Antibody variants against an archaeal response regulator receiver protein

This site poses a problem of mixed chemistry: exposed nonpolar side chains on a helix and a neighboring loop lie close to both acidic and basic groups. Covering such a surface displaces water, which is favorable over hydrocarbon but costly for any charge left without a partner. The target is an archaeal response regulator receiver protein, and the binder is an antibody Fv. All structures and binding effects here are computed, not measured.

Target sequence: MKVLVVDDAPFILRALRDSLEARGFEIHEAQSGEEALSAYRDIRPDVVLMDILMPGMNGISVTREIMNIDPSANIIVITAIGKPGLEKECMDAGAKGFILKPFRMRDLLDLIDSLGKGR

Starting design: VH: EVQLVQSGAEVKKPGSSVKVSCKASGGIFSWQVISWVRQAPGQGLEWMGGILPGFDSANYAQKFQGRVTITADESTSTAYMELSSLRSEDTAVYYCARERLLKGPNSEISWGQGTLVTVSS VL: NFMLTQPHSVSESPGKTVTISCTRSSGSIGSNYVYWYQQRPGSAPTTVIYRNSNRPSGVPDRFSGSIDSSSNSASLTISGLKTEDEADYYCQSYDKSAYSEVFGGGTKLTVL

Here is the predicted structure of the unmutated complex.
Amino acid sequence: MKVLVVDDAPFILRALRDSLEARGFEIHEAQSGEEALSAYRDIRPDVVLMDILMPGMNGISVTREIMNIDPSANIIVITAIGKPGLEKECMDAGAKGFILKPFRMRDLLDLIDSLGKGR
Amino acid sequence: EVQLVQSGAEVKKPGSSVKVSCKASGGIFSWQVISWVRQAPGQGLEWMGGILPGFDSANYAQKFQGRVTITADESTSTAYMELSSLRSEDTAVYYCARERLLKGPNSEISWGQGTLVTVSS
Amino acid sequence: NFMLTQPHSVSESPGKTVTISCTRSSGSIGSNYVYWYQQRPGSAPTTVIYRNSNRPSGVPDRFSGSIDSSSNSASLTISGLKTEDEADYYCQSYDKSAYSEVFGGGTKLTVL
Repeated sequence: MKVLVVDDAPFILRALRDSLEARGFEIHEAQSGEEALSAYRDIRPDVVLMDILMPGMNGISVTREIMNIDPSANIIVITAIGKPGLEKECMDAGAKGFILKPFRMRDLLDLIDSLGKGR
Repeated sequence: EVQLVQSGAEVKKPGSSVKVSCKASGGIFSWQVISWVRQAPGQGLEWMGGILPGFDSANYAQKFQGRVTITADESTSTAYMELSSLRSEDTAVYYCARERLLKGPNSEISWGQGTLVTVSS
Repeated sequence: NFMLTQPHSVSESPGKTVTISCTRSSGSIGSNYVYWYQQRPGSAPTTVIYRNSNRPSGVPDRFSGSIDSSSNSASLTISGLKTEDEADYYCQSYDKSAYSEVFGGGTKLTVL
């Protein structure tokens, strides 16, 4: 299973890569919205883990653009922002999962697994 | 309010080790990057490494690889930096710094007060 | 795998404006956030700018940060200089490929 992780925090990227690779996932990384769009076109990952706050283009806009490229994309939004209505906005943009930071790795893995089962 | 409190100054002999503590209050300790930065007398800031406690994920500057070990104890919200095989050029003030990974109004970096480590014979 | 280069020193008169540059040697300055720290003699650093242009609470609005992609640099600008602004200033960013922090060499600001 190929996973694209989009986050501008290097320590998060490293921690997610190490944990997911140990479980047999193939991990690809992006630190910006433009990098994420390019990587999606080239890789066609099975799941995208999307942080919505990044330098430049925000992750909601990137989610919407990925959905335009591939309407079947499996995008899980990961965010520290807990404002009212944010989850709905992400789901309206095409996200299929939403998880707040801080999260336990087990909770993220369960969500990834649930997307595989619901396909 | 975020506070970083470091252990007190130490005097060490060459060839020994030092372990500096950094207690981080406020925020969610597991989701903060604790970095260690040193400053030799009259010199600039030098990054040594850092840790993300919730993932037990530490990174080290290549210069210090093999001599530095950075650990964290979530139960006490304390990070540790241990530097081994001390030399006189390791005399410096050692700082911890904290970056919150939970982006928002509280995502700035805070600094500890510093710990002077003097290596002399 | 990149360096951040700052001028060794800058000076300016009280009330004037100074700009401290921070130039990235390879890759784009915009790839990662830039932070700025102030360090007075004998004191720990304090953050004056985070994530390129944001000020922490308590930092005067005469401190500002900016990014210039054409020169591949970040800048700290201090207007209305005061004698208490005399300090060392450091920029810092991340190197994604090494999962590490990179500090500039520091700039000594003198207020004449």

Numbering is sequential along each chain and follows no antibody scheme. Binder residues carry VH or VL, and unlabeled residues belong to the target.

Trial 1 is VL K96R, in CDR-L3, where the lysine lies against E29 and Q31 and forms a salt bridge with E35. The predicted binding outlook is positive, and this becomes the current lead. Arginine keeps the E35 bridge, adds one to E29, and hydrogen bonds to Q31 and the E29 backbone. Its broad guanidinium group probably reaches more of these acceptors than an amine can.

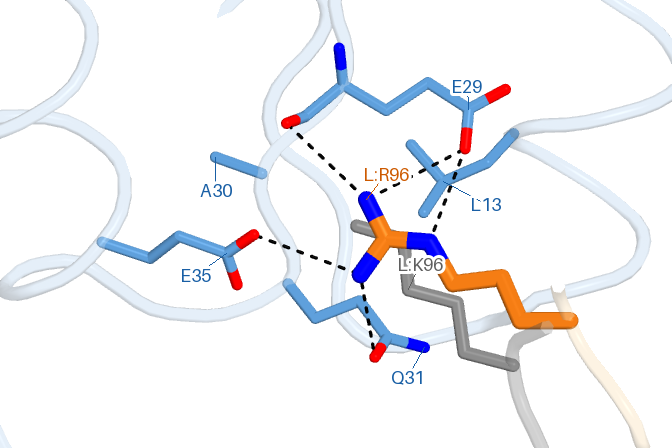
VL K96R with the old side chain in gray, the new one in orange, and target residues including E29, Q31 and E35 in blue. The close-ups each come from a single predicted structure, whose polar contacts are dashed; only those that persist from model to model count as bonds in the text.

Trial 2, VL Y99R, replaces a CDR-L3 tyrosine that rests on R14 and hydrogen bonds to R17. The swap is predicted to weaken binding greatly and is dropped. The variant cannot be placed reliably on the target, so there are no contacts to read, but repulsion from those arginines is a plausible cause.

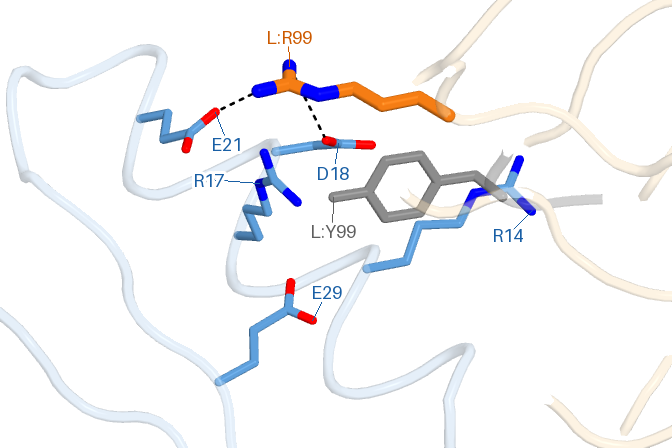
VL Y99R with target R14, R17, D18, E21 and E29.

Trial 3 is VH F55I, in CDR-H2, whose ring covers A15, L16, F103 and M105. The bottom line is essentially unchanged predicted binding, and the current lead keeps phenylalanine. Isoleucine loses F103 but holds the rest, suggesting that an aliphatic group serves this patch about as well.

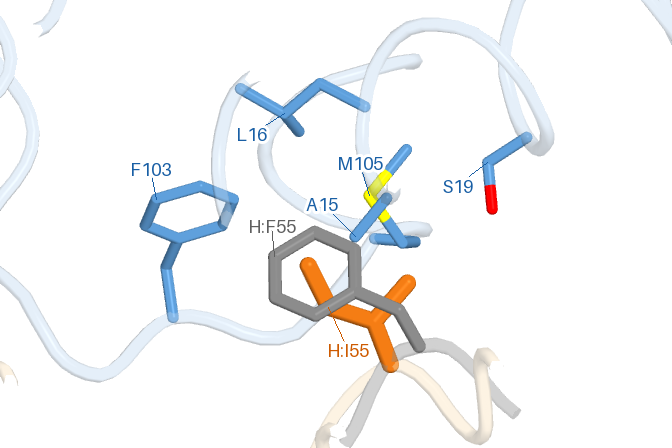
VH F55I with target A15, L16, F103 and M105.

Trial 4, VH I51F, alters a CDR-H2 residue that only grazes F11. The short version is that modelled binding is worse, so isoleucine stays. The phenylalanine finds no lasting target contact, and VH I28 loses its contact with P102. The added bulk may disturb the neighboring loops.

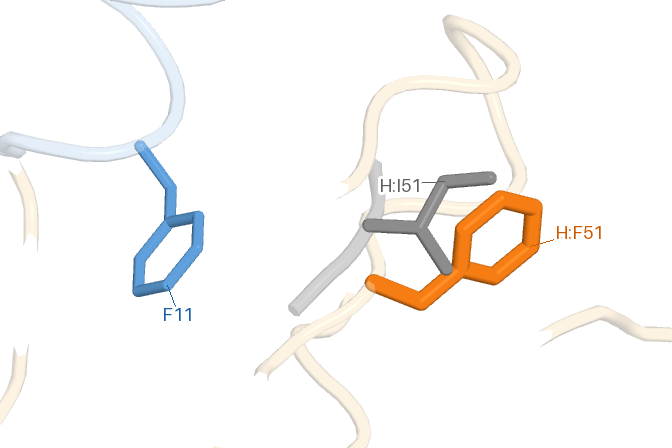
VH I51F with target F11.

Trial 5 is VL S31D, in CDR-L1, where serine just brushes Q31. By prediction, this leaves the binder holding less tightly, and it is set aside. Aspartate is equally marginal against Q31, while elsewhere VL R51 gains a salt bridge to D8 and VH S57 comes off A15. These mixed changes do not clearly explain the result.

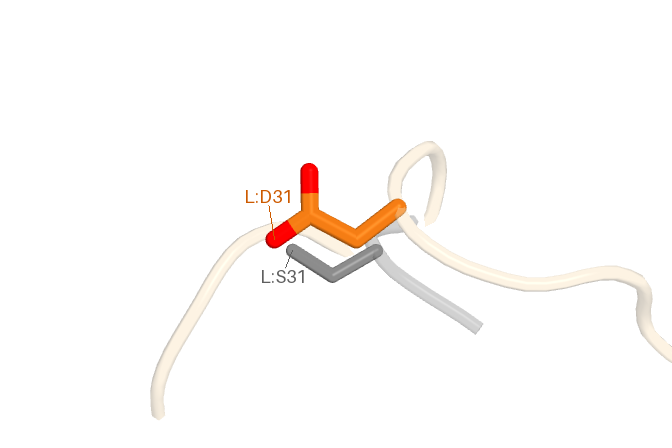
VL S31D, with no target residue near enough to draw.

Trial 6 changes the next residue with VL N32Y; the asparagine makes glancing contact with P10 and Q31. The swap is expected to lower affinity and is not kept. Tyrosine actually sits more fully against both residues, so the contacts offer no reason for the loss.

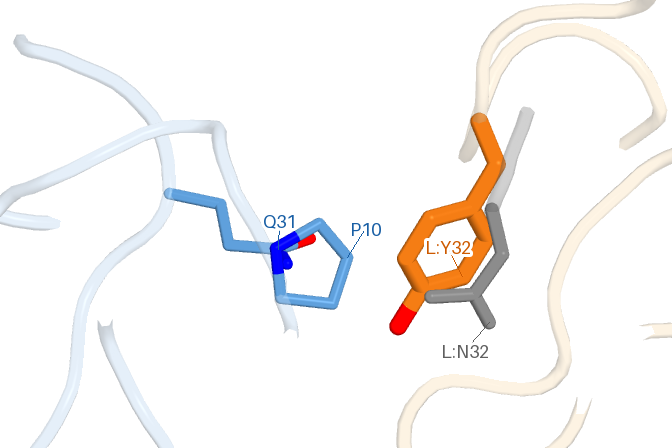
VL N32Y with target P10 and Q31.

Trial 7, VL Y99E, returns to the tyrosine that lies on R14 and hydrogen bonds to R17. The computed outlook for binding is favorable, and the swap joins VL K96R in the current lead. Glutamate forms salt bridges with both arginines. Charge complementarity would account for this gain and for the large loss with arginine here.

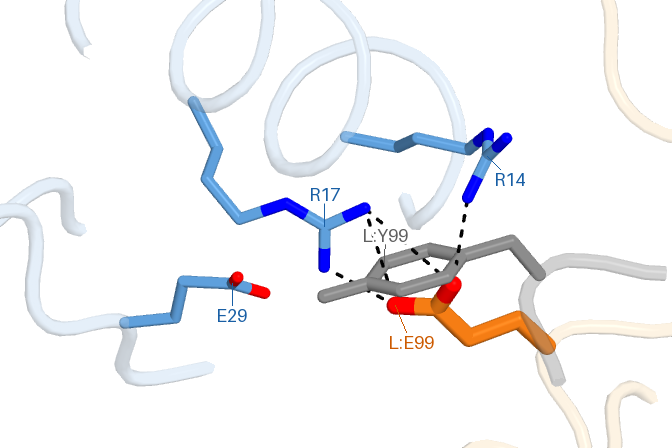
VL Y99E with target R14, R17 and E29.

Trial 8 is VH L52N, in CDR-H2, where leucine lightly touches F11, I12 and A15. It is predicted to weaken binding severely, and leucine stays. No dependable model of the complex emerges. Asparagine is similar in size, so the likely trouble is a polar amide stranded among nonpolar neighbors.

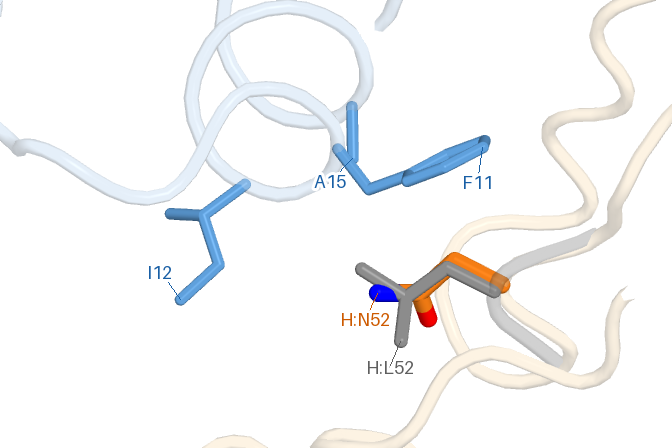
VH L52N with target F11, I12 and A15.

Trial 9, VH V33E, replaces a CDR-H1 valine seated against F11. The upshot is poorer predicted binding, and the current lead stands. Glutamate still meets F11, but VH N59 no longer does. Stripping water from a carboxylate beside that ring probably costs more than the contact returns.

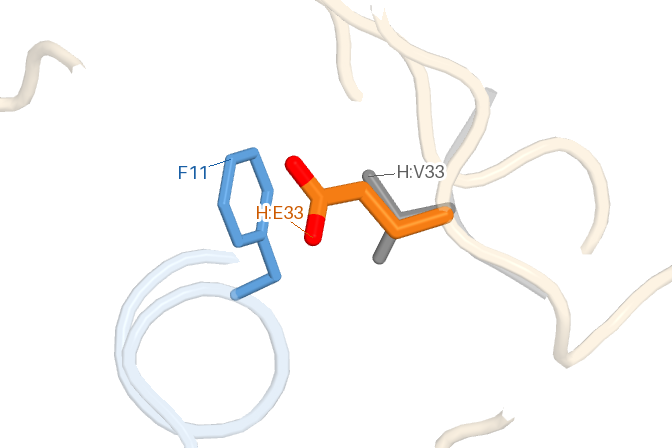
VH V33E with target F11.

Trial 10 is VH W31M, also in CDR-H1, where tryptophan spans I12, K101, P102 and F103. In short, binding is expected to be worse, and tryptophan stays. Methionine holds K101 and P102 but gives up I12 and F103, although VH L52 settles onto I12. A thin, flexible chain apparently cannot bridge helix and loop as the broad indole does.

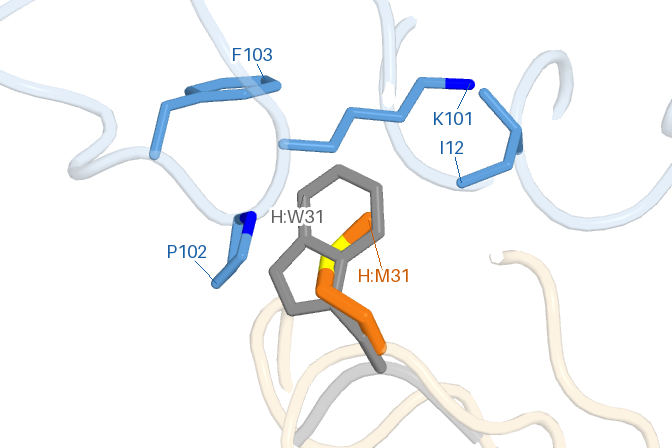
VH W31M with target I12, K101, P102 and F103.

Trial 11, VH G50E, adds a side chain to a CDR-H2 glycine that scarcely reaches F11. The modelled binder holds far less tightly, and the swap is discarded. Glutamate contacts F11 and pairs with R14, while VH L102 gains P102 and VL R96 hydrogen bonds to Q31. However, VH F55 leaves L16, VH N59 leaves F11, and VH K103 loses a salt bridge to D51. Wedging a charged group beside F11 probably distorts the wider interface.

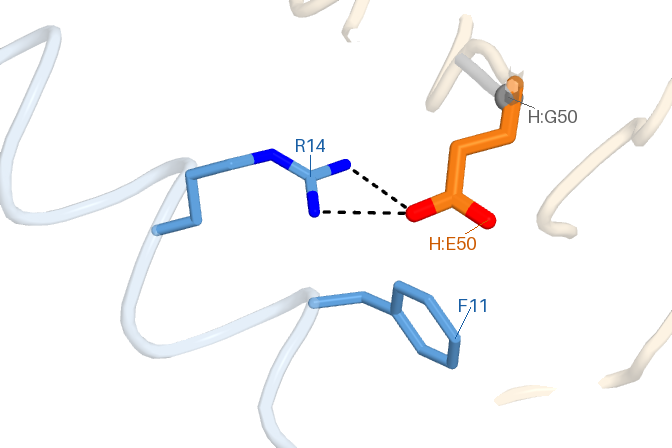
VH G50E with target F11 and R14.

Trial 12 is VL R96Q. In the current lead, this arginine hydrogen bonds to the E29 backbone, lies along Q31 and pairs with E35. The swap is expected to reduce affinity and is dropped. Glutamine only skims E29 and Q31, so the missing salt bridge and backbone bond are the likely cost.

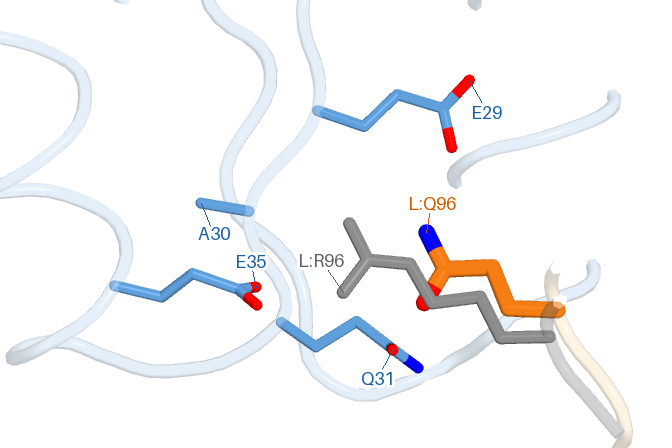
VL R96Q with target E29, A30, Q31 and E35.

Trial 13, VL R96S, replaces the same arginine against E29, Q31 and E35 with a much shorter residue. The predicted binding outlook is negative, and arginine stays. Serine hydrogen bonds to Q31, and VH L102 picks up P102, but the acidic partners are lost. Taken together, the variants here suggest a need for both reach and positive charge.

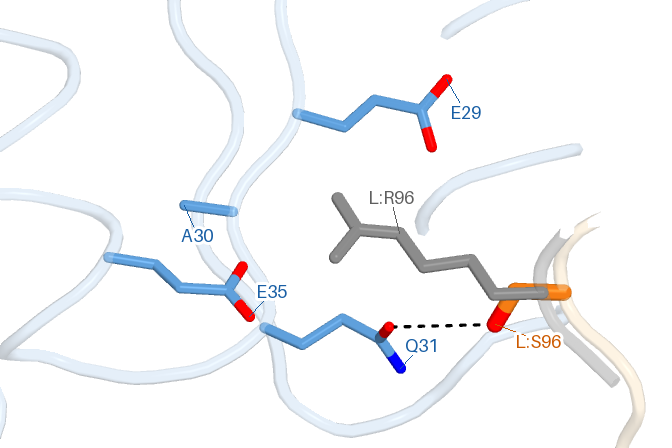
VL R96S with target E29, A30, Q31 and E35.

Trial 14 is VL Y94N, at a CDR-L3 tyrosine resting on P10. It is predicted to leave binding about as it is, and is not carried forward. Asparagine also rests on P10, so this contact does not seem to need a ring.

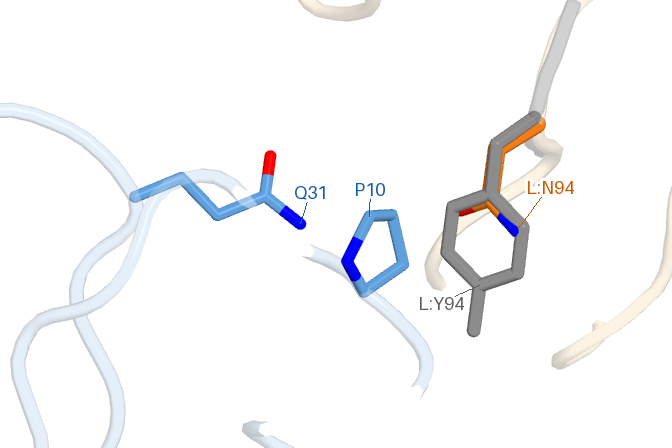
VL Y94N with target P10 and Q31.

Trial 15, VL E101Y, changes a CDR-L3 glutamate that has no persistent target contact. The bottom line is improved predicted binding, and the swap enters the current lead. Tyrosine packs against F11, and framework residue VH W47 now does too. Trading a charge for an aromatic ring probably gives F11 a more complete nonpolar enclosure.

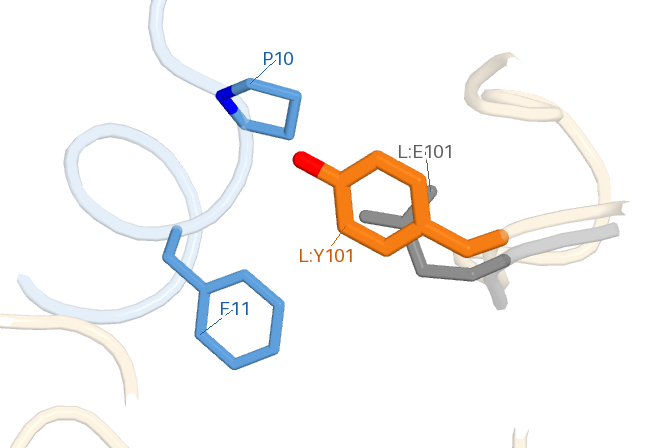
VL E101Y with target P10 and F11.

Trial 16 is VH R100D, a charge reversal in CDR-H3, where the arginine makes no stable contact with the target. Briefly, computed binding is better, and this becomes the current lead. Aspartate makes no such contact either, but VH F55 gains F103 and VL R51 pairs with D8. The effect is presumably indirect, through loop shape or electrostatics. That D8 bridge also appears with the unfavorable VL S31D, so it is no guarantee of improvement.

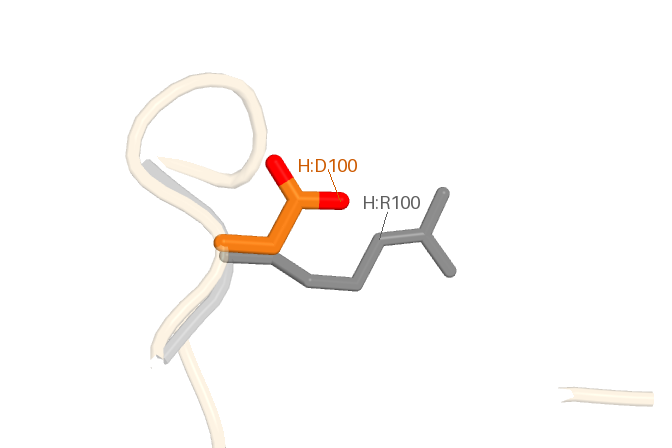
VH R100D, with no target residue near enough to draw.

Trial 17, VL E99Y, restores tyrosine where glutamate now forms a salt bridge with R17. The prediction is a looser hold on the target, so glutamate stays. Tyrosine lies on R14 without pairing with R17, and VH F55 slips off L16. This again points to the value of a negative charge here.

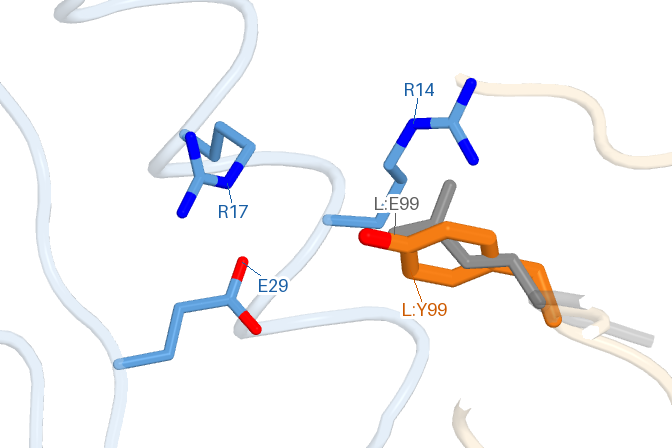
VL E99Y with target R14, R17 and E29.

The best design overall is the one from trial 16, which combines VH R100D with VL K96R+Y99E+E101Y. It is predicted to bind far better than the start, and its interface is modelled with confidence.

Final design: VH: EVQLVQSGAEVKKPGSSVKVSCKASGGIFSWQVISWVRQAPGQGLEWMGGILPGFDSANYAQKFQGRVTITADESTSTAYMELSSLRSEDTAVYYCAREDLLKGPNSEISWGQGTLVTVSS VL: NFMLTQPHSVSESPGKTVTISCTRSSGSIGSNYVYWYQQRPGSAPTTVIYRNSNRPSGVPDRFSGSIDSSSNSASLTISGLKTEDEADYYCQSYDRSAESYVFGGGTKLTVL

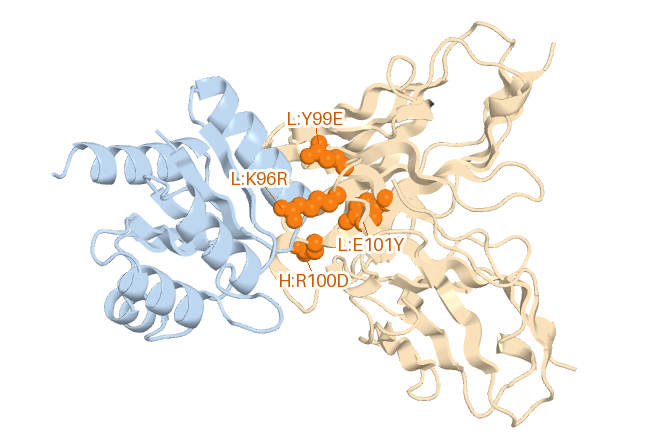
The whole final complex, with the target in pale blue, the binder in pale orange, and side chains that differ from the start as orange spheres.

The predictions favor a nonpolar center with matched charges around it. Around F11 and I12, they prefer a broad aromatic at VH 31, hydrophobic residues at VH 33 and VH 52, glycine over glutamate at VH 50, and tyrosine at VL 101. Toward the edges, they favor arginine at VL 96, facing E29 and E35, and glutamate at VL 99, facing R14 and R17. Aspartate is preferred to arginine at VH 100, apparently indirectly. VH 55 tolerates isoleucine, and VL 94 tolerates asparagine.

They argue against carboxylates or amides at the tested positions around F11, a positive charge at VL 99, and shorter neutral residues at VL 96. They also disfavor aromatic bulk at VH 51 or VL 32 and aspartate at VL 31. A new contact, even a salt bridge, seems to help only when the rest of the interface can accommodate it.